# Reading a Binder Site on Cytochrome c, Edit by Edit

His149 of the target is the landmark of this site. It closes the Cys-Val-Ala-Cys-His stretch, the classic motif by which c-type cytochromes hold their haem. The target is cytochrome c from a Gemmatimonadota bacterium, and the binder is a 73-residue minibinder. Everything here about structure and binding, outcomes included, is computed; none of it is measured in a laboratory.

Target sequence: MVGIPFLGGCMMARRIAPWVATVGLIVFASCGQGQPPAGRDPRTGIMLPVDARDGVMAEMRTMLGSVNALLIAQAKRDTAAMRQAALASGTAAAADPALEQLLPEAWLKLAMSTHGQFDELAQAVSRPGGRDSVTVRLAALTGNCVACHATYRLEVRQ

Starting binder sequence: DDFEEFERYAEDYDEDDPGMPLFRAFRALQRNLRELLDILEEEVGEDDREFIAELKEEFQENIRAMLELLKEQ

Computed backbone of the complex, before any changes:
């Protein structure tokens, strides 16, 4: 029976270092019921009624759709479409006031900042040369998305 | 994997190239989007998973298009 030797790889340096799957310790053991908090998950859990959680997720779907539509419109150099995609997630699209009582103040600040960045992007693409700033602005904007999701997790309360 | 190929090309990109600031922004954007989508896939319900999967495919296509442009230099 042949053992399995560990061979030193001759693979050349042209390979990207192994993508380290940082397995987020986001462990959801079951759908729909209060999961005991993960003992080592450092994120702040937010307990929401199902309707509120669904509303937050719908808003996030809209923001991701705006990012995607902006990239498509940028490839087509379609300024009107860029503006429309950004305004779809701007501050006028934000805010169910009932959610302000259910969400941490720091979350709300990040959300308002993110919606404001969509408004700034819509204004920027209308200026001469402003289309060149879309990627930089989206990089900053999506940094807020990552920061919020690295800080908070949503859970359903019945 | 287009993300891995892009990162290999990024390591060799000329730091003095006039396009370097835009290239850095695109790299940061795609990293942020990939991380965000991975997080959301773990948190969303079944109805939202199809939407997230469609976005992942579209973002990979954008990365491929950028990589092709960089190779034309």
């Amino acid at each position: 029976m042949v053992g399995i030797p560990f061979l030193g790889g001759c693979m050349m340096a042209r390979r990207i270092a192994p993508w380290v799957a940082t397995v987020g310790l986001i462990v959801f053991a079951s759908c729909g019921q209060g999961q005991p908090p993960a003992g080592r998950d450092p994120r702040t859990g937010i307990m929401l009624p199902v309707d509120a959680r669904d509303g937050v997720m719908a808003e996030m779907r809209t923001m991701l759709g705006s990012v995607n539509a902006l990239l498509i419109a940028q490839a087509k150099r379609d300024t009107a479409a860029m503006r429309q995609a950004a305004l779809a997630s701007g501050t006028a699209a934000a805010a169910d006031p009932a959610l302000e009582q259910l969400l941490p103040e720091a979350w709300l600040k990040l959300a308002m900042s993110t919606h404001g960045q969509f408004d700034e992007l819509a204004q920027a693409v209308s200026r001469p040369g402003g289309r060149d700033s879309v990627t930089v602005r989206l990089a900053a904007l999506t940094g807020n998305c990552v920061a919020c999701h690295a800080t908070y997790r949503l859970e359903v309360r019945q | 994997d287009d993300f891995e190929e892009f990162e290999r090309y990024a390591e060799d990109y000329d730091e003095d190239d006039p396009g370097m600031p835009l290239f850095r922004a695109f790299r940061a954007l795609q990293r942020n989007l990939r991380e965000l989508l991975d997080i959301l896939e773990e948190e969303v319900g079944e109805d939202d998973r199809e939407f997230i999967a469609e976005l992942k495919e579209e973002f990979q296509e954008n990365i491929r298009a950028m990589l092709e442009l960089l190779k034309e230099q």

In the starting model, the binder's second and third helices cover the site. On the second, Leu22, Ala25 and Phe26 sit by target Thr135, Leu29 and Asn32 reach the stretch from Leu138 to Val146, and Leu36 and Ile39 lie against His149. Glu43, near that helix's end, pairs with target Arg43. On the third, Asp48 pairs with target Arg61, while Leu55, Glu58 and Phe59 meet Leu64, Asn68 and Leu71.

Each trial edits the best design so far, called the parent. Try to predict each result before reading the answer.

## Trial 1: p.Glu43Asp with p.Met66Tyr

Q: The parent is the starting design. Near the end of the second helix, Glu43 forms a salt bridge with target Arg43; the edit to Asp shortens the acid. On the third helix, Met66 has no lasting contact with the target, and the edit to Tyr makes it aromatic. How does the pair rank?

A: It ranks higher than the parent, and both edits are carried forward. Asp43 keeps the salt bridge with Arg43, as its unchanged negative charge would suggest. Tyr66 still has no lasting contact. The binder shifts in the model, and its Phe51 now also reaches target Leu64. Because the edits arrive together, neither can be credited alone.

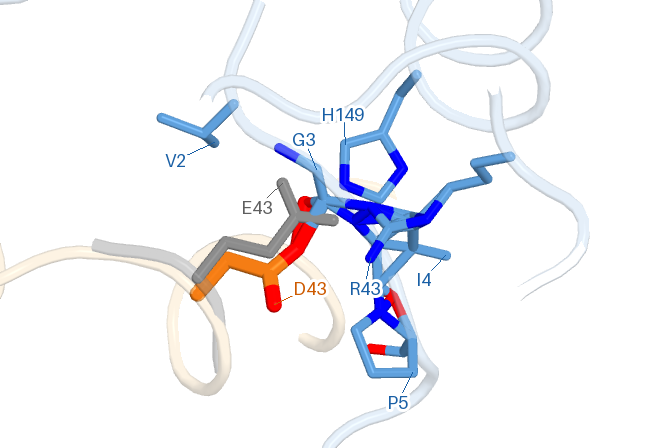
p.Glu43Asp with the old side chain gray, the new one orange and target residues such as Arg43 and His149 blue, the old binder being laid onto the new pose. Each close-up shows one of several predicted models, with close polar atoms joined by dashes; some don't hold up in repeat predictions, and the text doesn't count them.

## Trial 2: p.Asp43Trp with p.Phe59Asn

Q: The parent now carries Asp43 and Tyr66. One edit swaps the acid that pairs with target Arg43 for a large, uncharged aromatic. The other, in the third helix, swaps Phe59, which has no lasting contact in this parent, for a small polar residue. What follows?

A: The double edit ranks far lower, so the parent stays. The model no longer places the binder dependably, which leaves no new contacts to interpret. Trp cannot replace the negative charge facing Arg43, and that may contribute, but the trial does not separate this loss from the change at position 59.

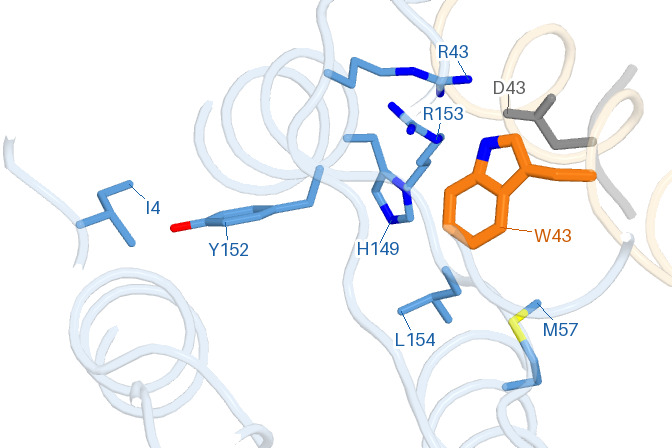
p.Asp43Trp, drawn with target residues including Arg43, Met57 and His149.

## Trial 3: p.Glu58Gln with p.Phe59Leu

Q: These neighbors sit on the third helix. In the parent, Glu58 lies against target Asn68, while Phe59 has no lasting contact. The edits remove a charge at 58 and an aromatic ring at 59. Does the ranking move?

A: The result ranks level with the parent, which is kept. Gln58 stays against Asn68 and adds Ile72, and Leu59 only grazes Leu71. A small shift also brings the binder's Leu33 to Thr142 and its Leu40 to His149. These modest gains perhaps balance what the edits give up, though the contacts do not settle it.

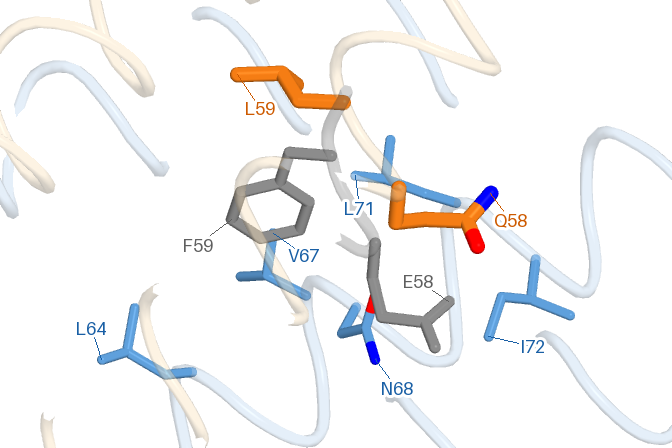
p.Glu58Gln and p.Phe59Leu beside target residues Leu64, Val67, Asn68, Leu71 and Ile72.

## Trial 4: p.Glu35Pro with p.Glu42Tyr

Q: Both positions are on the second helix. Glu35 rests against target Val146; Glu42 has no lasting contact. One edit brings in Pro, the other a Tyr. What does the helix make of them?

A: Together they rank far lower, and the parent is unchanged. Again the predicted complex is too uncertain for its contacts to be read. Pro is a poor fit inside a helix, so damage to the second helix is a plausible cause, but p.Glu42Tyr is present too and its share is unknown.

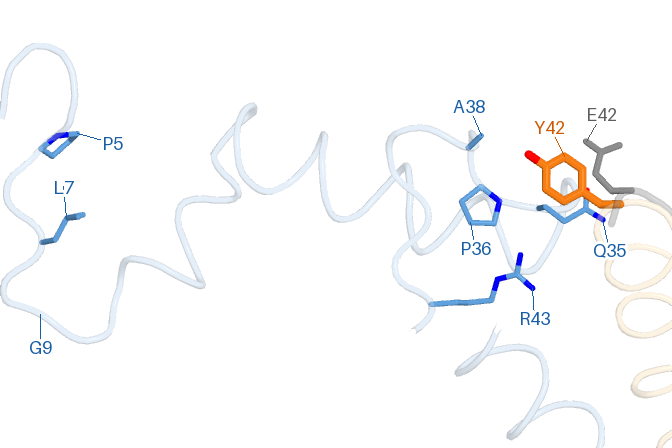
p.Glu42Tyr, drawn with target residues including Pro5, Gln35, Pro36 and Arg43.

## Trial 5: p.Phe26Leu

Q: Phe26, on the second helix, makes only a light touch on target Thr135 in the parent. The edit replaces its ring with a smaller, still greasy side chain. Is that a loss or a gain?

A: This single edit ranks higher, and Leu26 joins the parent. Leu26 now sits firmly against Thr135. Elsewhere, the binder's Leu33 gains Thr142, Leu40 gains His149 and Phe59 gains Leu64, while Phe51 gives up Leu64. A likely reading is that the smaller side chain lets the helix settle better here.

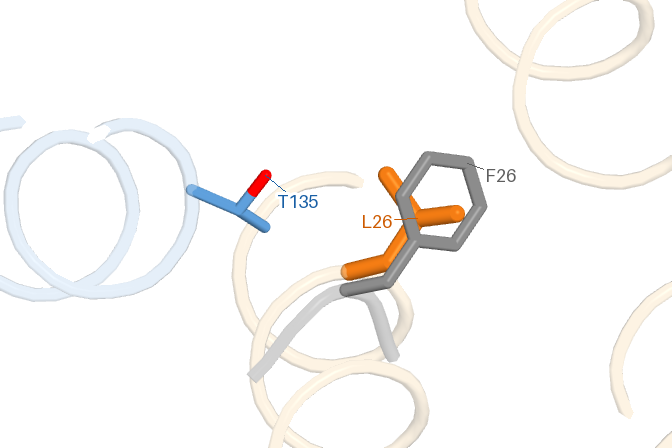
p.Phe26Leu beside target Thr135.

## Trial 6: p.Asp43Glu with p.Phe51Tyr

Q: The parent now has Leu26 alongside Asp43 and Tyr66. One edit restores the longer acid at position 43, where Asp pairs with target Arg43. The other adds a hydroxyl to Phe51 on the third helix, which lies against target Arg61. Where does this land?

A: It ranks lower, so Asp43 and Phe51 remain. Yet Glu43 still pairs with Arg43, and Tyr51 still rests against Arg61. The listed contacts therefore do not explain the drop, and the trial cannot say which edit causes it.

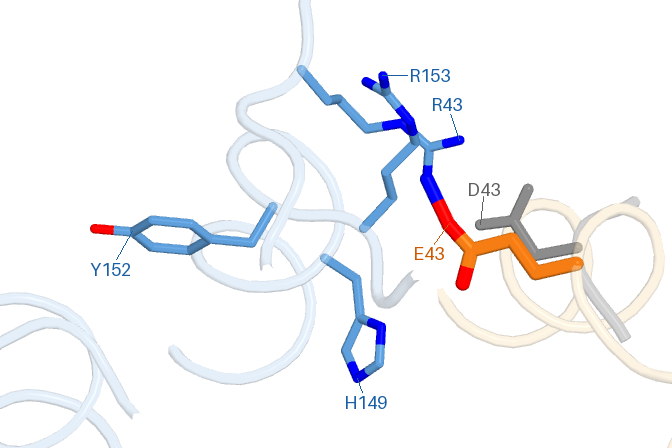
p.Asp43Glu with target residues Arg43, His149, Tyr152 and Arg153, the old binder being laid onto the new pose.

## Trial 7: p.Glu58Met with p.Phe59Tyr

Q: In this parent, Glu58 hydrogen-bonds to target Asn68. Phe59, now well engaged, lies across Leu64, Val67, Asn68 and Leu71. The edits trade the acid for a greasy chain and give the ring a hydroxyl. How do they fare?

A: The pair ranks far lower and is not kept. Met58 touches Asn68 without the hydrogen bond. Tyr59 hydrogen-bonds to the backbone of Leu64 and keeps Val67, Asn68 and Leu71. The pose shifts, and the binder's Tyr66 loses its contact with target Ala75. A polar hydroxyl may suit this largely greasy patch poorly, but the two edits are not separated.

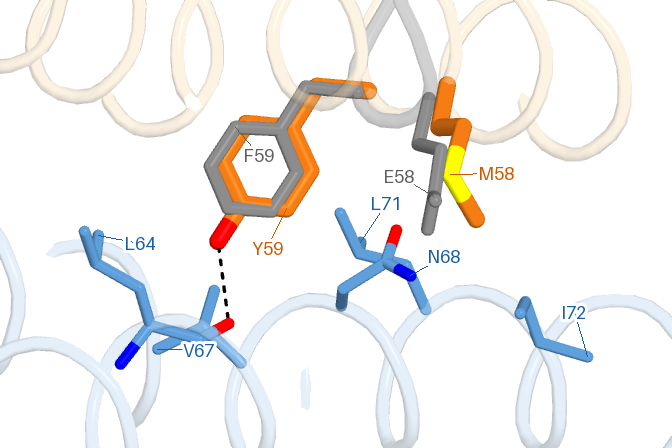
p.Phe59Tyr and p.Glu58Met beside target residues Leu64, Val67, Asn68, Leu71 and Ile72.

## Trial 8: p.Phe59Leu

Q: The same parent now faces one edit at the third helix's Phe59, which touches Leu64, Val67, Asn68 and Leu71 of the target. Leu is greasy too, but smaller and without a ring. Is it enough?

A: Leu59 ranks lower, and Phe59 stays. The new side chain reaches only Val67 and Asn68, leaving Leu64 and Leu71 uncovered. Its smaller size probably accounts for the lost coverage. In trial 3, this edit came with another, in a parent whose Phe59 had no lasting contact to lose.

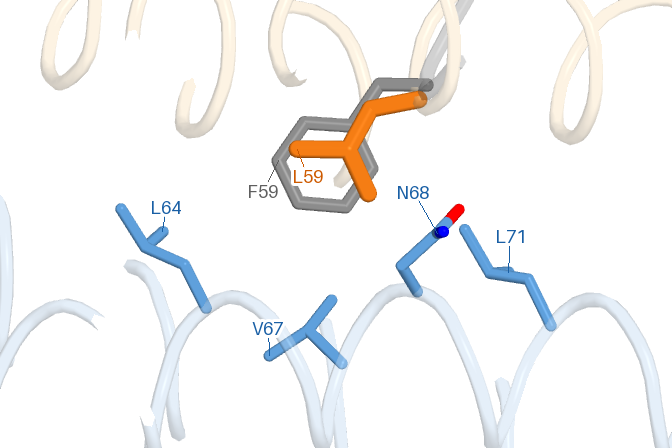
p.Phe59Leu with target residues Leu64, Val67, Asn68 and Leu71, the old binder being laid onto the new pose.

## Trial 9: p.Leu22Glu with p.Asp48Glu

Q: Leu22, on the second helix, rests against target Thr135. Asp48, on the third, pairs with target Arg61. The first edit puts an acid where a greasy residue sits; the second lengthens an existing acid. What happens?

A: The double edit ranks higher, and both changes enter the parent. Glu22 keeps its contact with Thr135 and adds a hydrogen bond to it, a fitting match between polar groups. Glu48 switches its salt bridge to Arg53, though it also comes near the like-charged Asp54. The pose shifts, and the gain cannot be divided between the two edits.

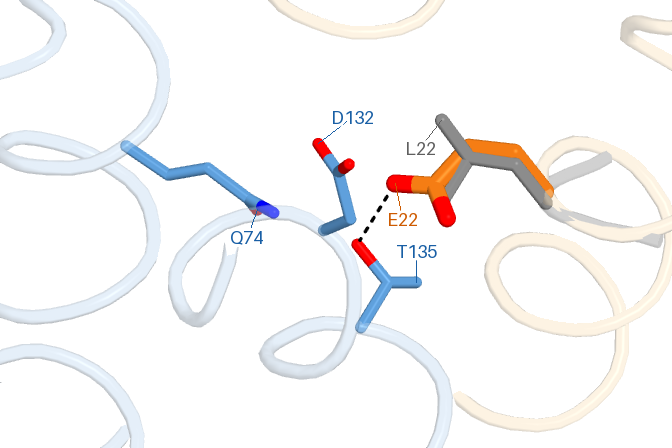
p.Leu22Glu with target residues Gln74, Asp132 and Thr135, the old binder being laid onto the new pose.

## Trial 10: p.Gly45Gln

Q: The parent now also has Glu22 and Glu48. Gly45, in the loop between the second and third helices, grazes target Arg53. The edit gives this position a long polar side chain. Does more reach matter?

A: It ranks level with the parent, which is retained. Gln45 lies more fully against Arg53, but the extra contact brings no predicted advantage. Perhaps the surface there is already well served by Glu48, which pairs with the same arginine.

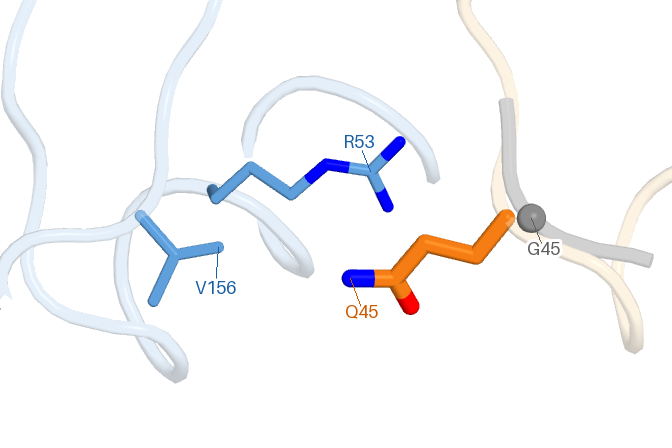
p.Gly45Gln beside target residues Arg53 and Val156.

## Trial 11: p.Val44Ala

Q: Val44 is in the same loop and makes light contact with target Arg53 and Met57. The edit trims it to Ala. What does the trim cost?

A: Nothing visible: Ala44 ranks level, and the parent keeps Val44. The new side chain has no lasting contact with the target. The lost touches were slight, which probably explains why the ranking holds.

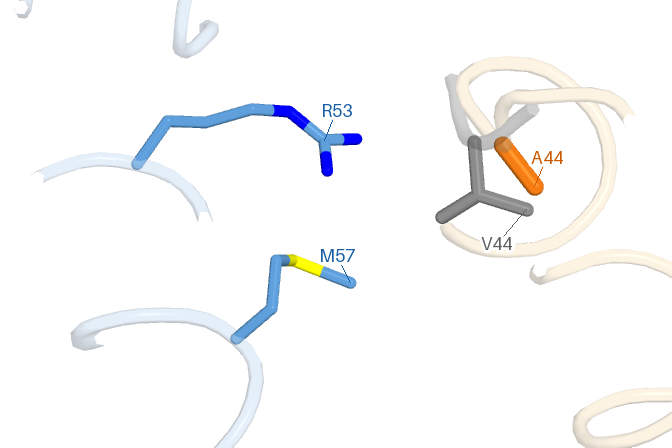
p.Val44Ala beside target residues Arg53 and Met57.

## Trial 12: p.Leu55Gln

Q: Leu55, on the third helix, lies against target Leu64. The edit replaces it with a polar side chain of similar reach. Can this spot accept polarity?

A: The edit ranks level, and Leu55 stays in the parent. Gln55 keeps Leu64 and gains a hydrogen bond to Asn68, while the binder's Leu37 also comes against Leu64. The new polar contact may offset the loss of a greasy side chain.

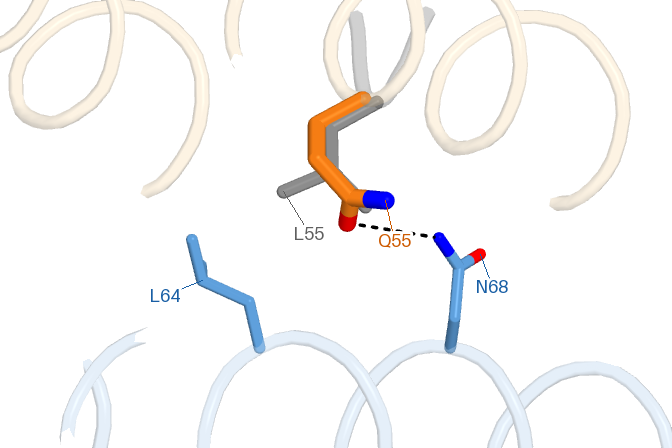
p.Leu55Gln beside target residues Leu64 and Asn68.

## Trial 13: p.Leu40Met

Q: Leu40, late in the second helix, rests against target His149. Met is similarly greasy but longer and more flexible. Does the swap help?

A: Met40 ranks level with Leu40, so the parent does not change. It holds His149 and reaches Leu64 as well. That added contact earns no predicted gain, and the contacts do not say why.

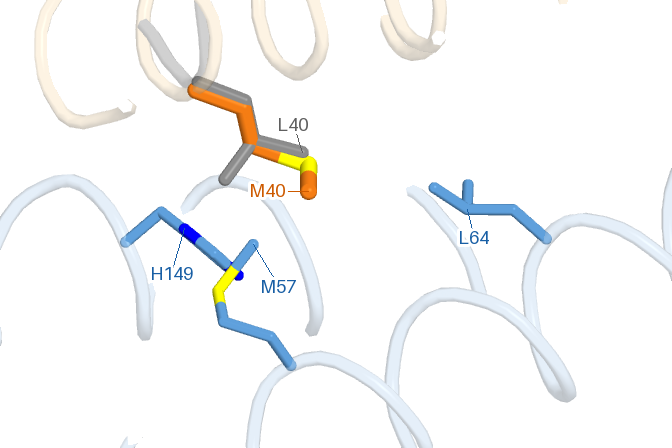
p.Leu40Met beside target residues Met57, Leu64 and His149.

## Trial 14: p.Val44Ala with p.Asn62Gln

Q: The loop edit from trial 11 returns, again removing light touches on Arg53 and Met57. It is joined by an edit on the third helix, where Asn62 hydrogen-bonds to target Asn68 and lies against Leu71 and Ile72. Gln has the same polar group on a longer chain. Is the extra length tolerated?

A: The pair ranks lower, and the parent keeps Val44 and Asn62. Ala44 again has no lasting contact. Gln62 retains Leu71 and Ile72 but loses the hydrogen bond to Asn68. The binder's Leu33 also loses Val67, its Phe59 loses Leu64, and Glu48 is no longer close to Asp54. Since p.Val44Ala alone ranks level in this parent, the drop points to Gln62, whose extra length may misplace its polar group.

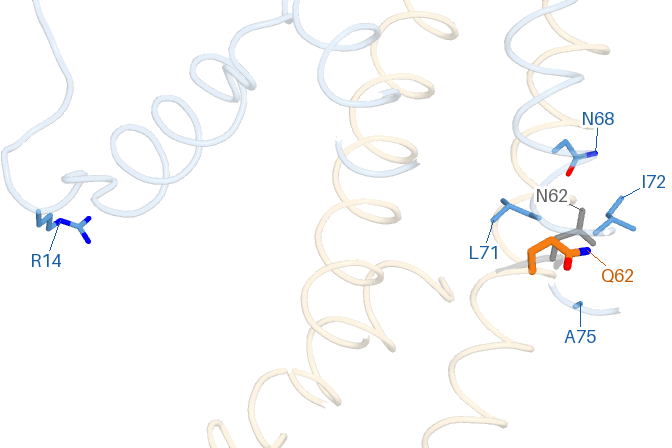
p.Asn62Gln with target residues Arg14, Asn68, Leu71, Ile72 and Ala75.

## Trial 15: p.Glu58Lys

Q: Glu58, on the third helix, hydrogen-bonds to target Asn68. The edit reverses its charge. How much depends on the acid?

A: Little, it seems: Lys58 ranks level, though the parent keeps Glu58. Lys58 only skims Asn68, and the hydrogen bond is gone. Asn68 is uncharged, so reversing the charge opposite it need not carry a large penalty.

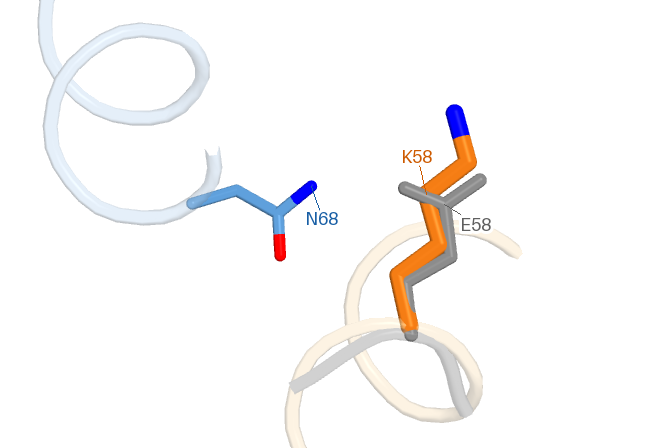
p.Glu58Lys beside target Asn68, the old binder being laid onto the new pose.

## Trial 16: p.Leu36Thr

Q: Leu36, on the second helix, lies against target Cys145 and His149. Thr is smaller and partly polar. Does this central position notice?

A: It ranks level, and the parent again stands. Thr36 still meets both Cys145 and His149, which fits the unchanged ranking. Thr retains a methyl group, perhaps enough to preserve the contact.

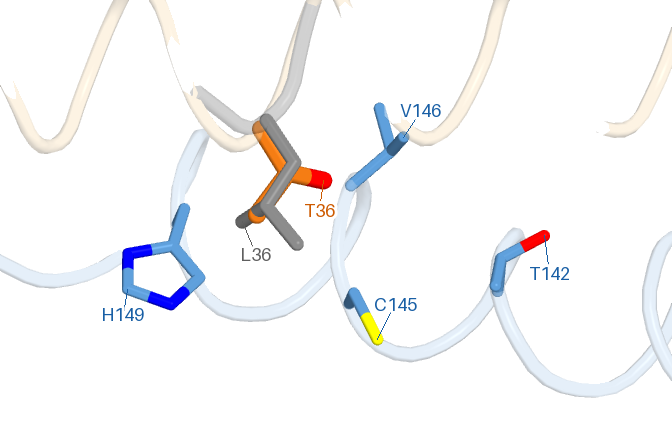
p.Leu36Thr with target residues Thr142, Cys145, Val146 and His149, the old binder being laid onto the new pose.

## The best design

The overall best is the parent established in trial 9. It carries p.Leu22Glu, p.Phe26Leu, p.Glu43Asp, p.Asp48Glu and p.Met66Tyr, and it ranks far higher than the starting design. Its interface is predicted with confidence, though whether it binds in reality is unknown.

Final binder sequence: DDFEEFERYAEDYDEDDPGMPEFRALRALQRNLRELLDILEEDVGEDEREFIAELKEEFQENIRAYLELLKEQ

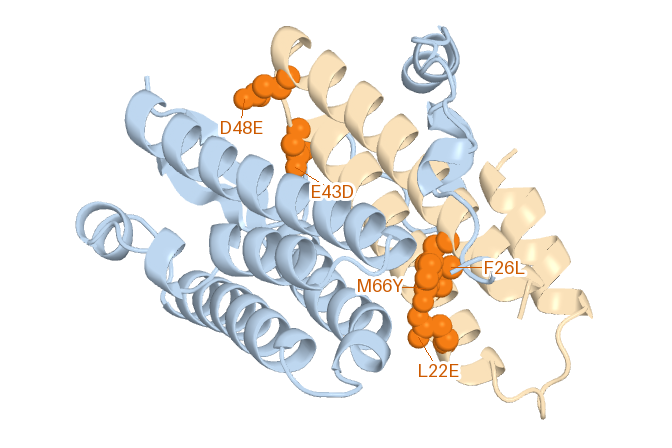
The whole final complex, with the target pale blue, the binder pale orange and the side chains that differ from the start shown as orange spheres.

## What this target wants from a binder

The predictions favor a greasy second helix with selected polar contacts. Leu26 is preferred to Phe beside target Thr135, and Glu22 can add a hydrogen bond there, although its benefit is not isolated from that of Glu48. Leu29, Asn32 and Leu33 cover the middle of the site but are never edited. Near His149, positions 36 and 40 tolerate modest changes that keep the contact.

At the edges, acids suit the target's arginines. Position 43 faces Arg43, and Asp appears in the better-ranked designs, but its advantage over Glu is never tested alone. Glu48 pairs with Arg53 in the final model.

On the third helix, Phe59 is the clearest anchor: once it is engaged with Leu64, Val67, Asn68 and Leu71, a smaller Leu ranks lower. Asn62 also looks worth keeping for its hydrogen bond to Asn68. Positions 55 and 58 are more forgiving, since Gln55 and Lys58 each rank level. The loop at 44 and 45 offers little leverage in the single edits tried.

The predictions advise against three things: a bulky neutral residue in place of the acid at 43, Pro within the second helix, and a polar change at 59. Each of these was tried only alongside another edit, so they are cautions rather than settled rules.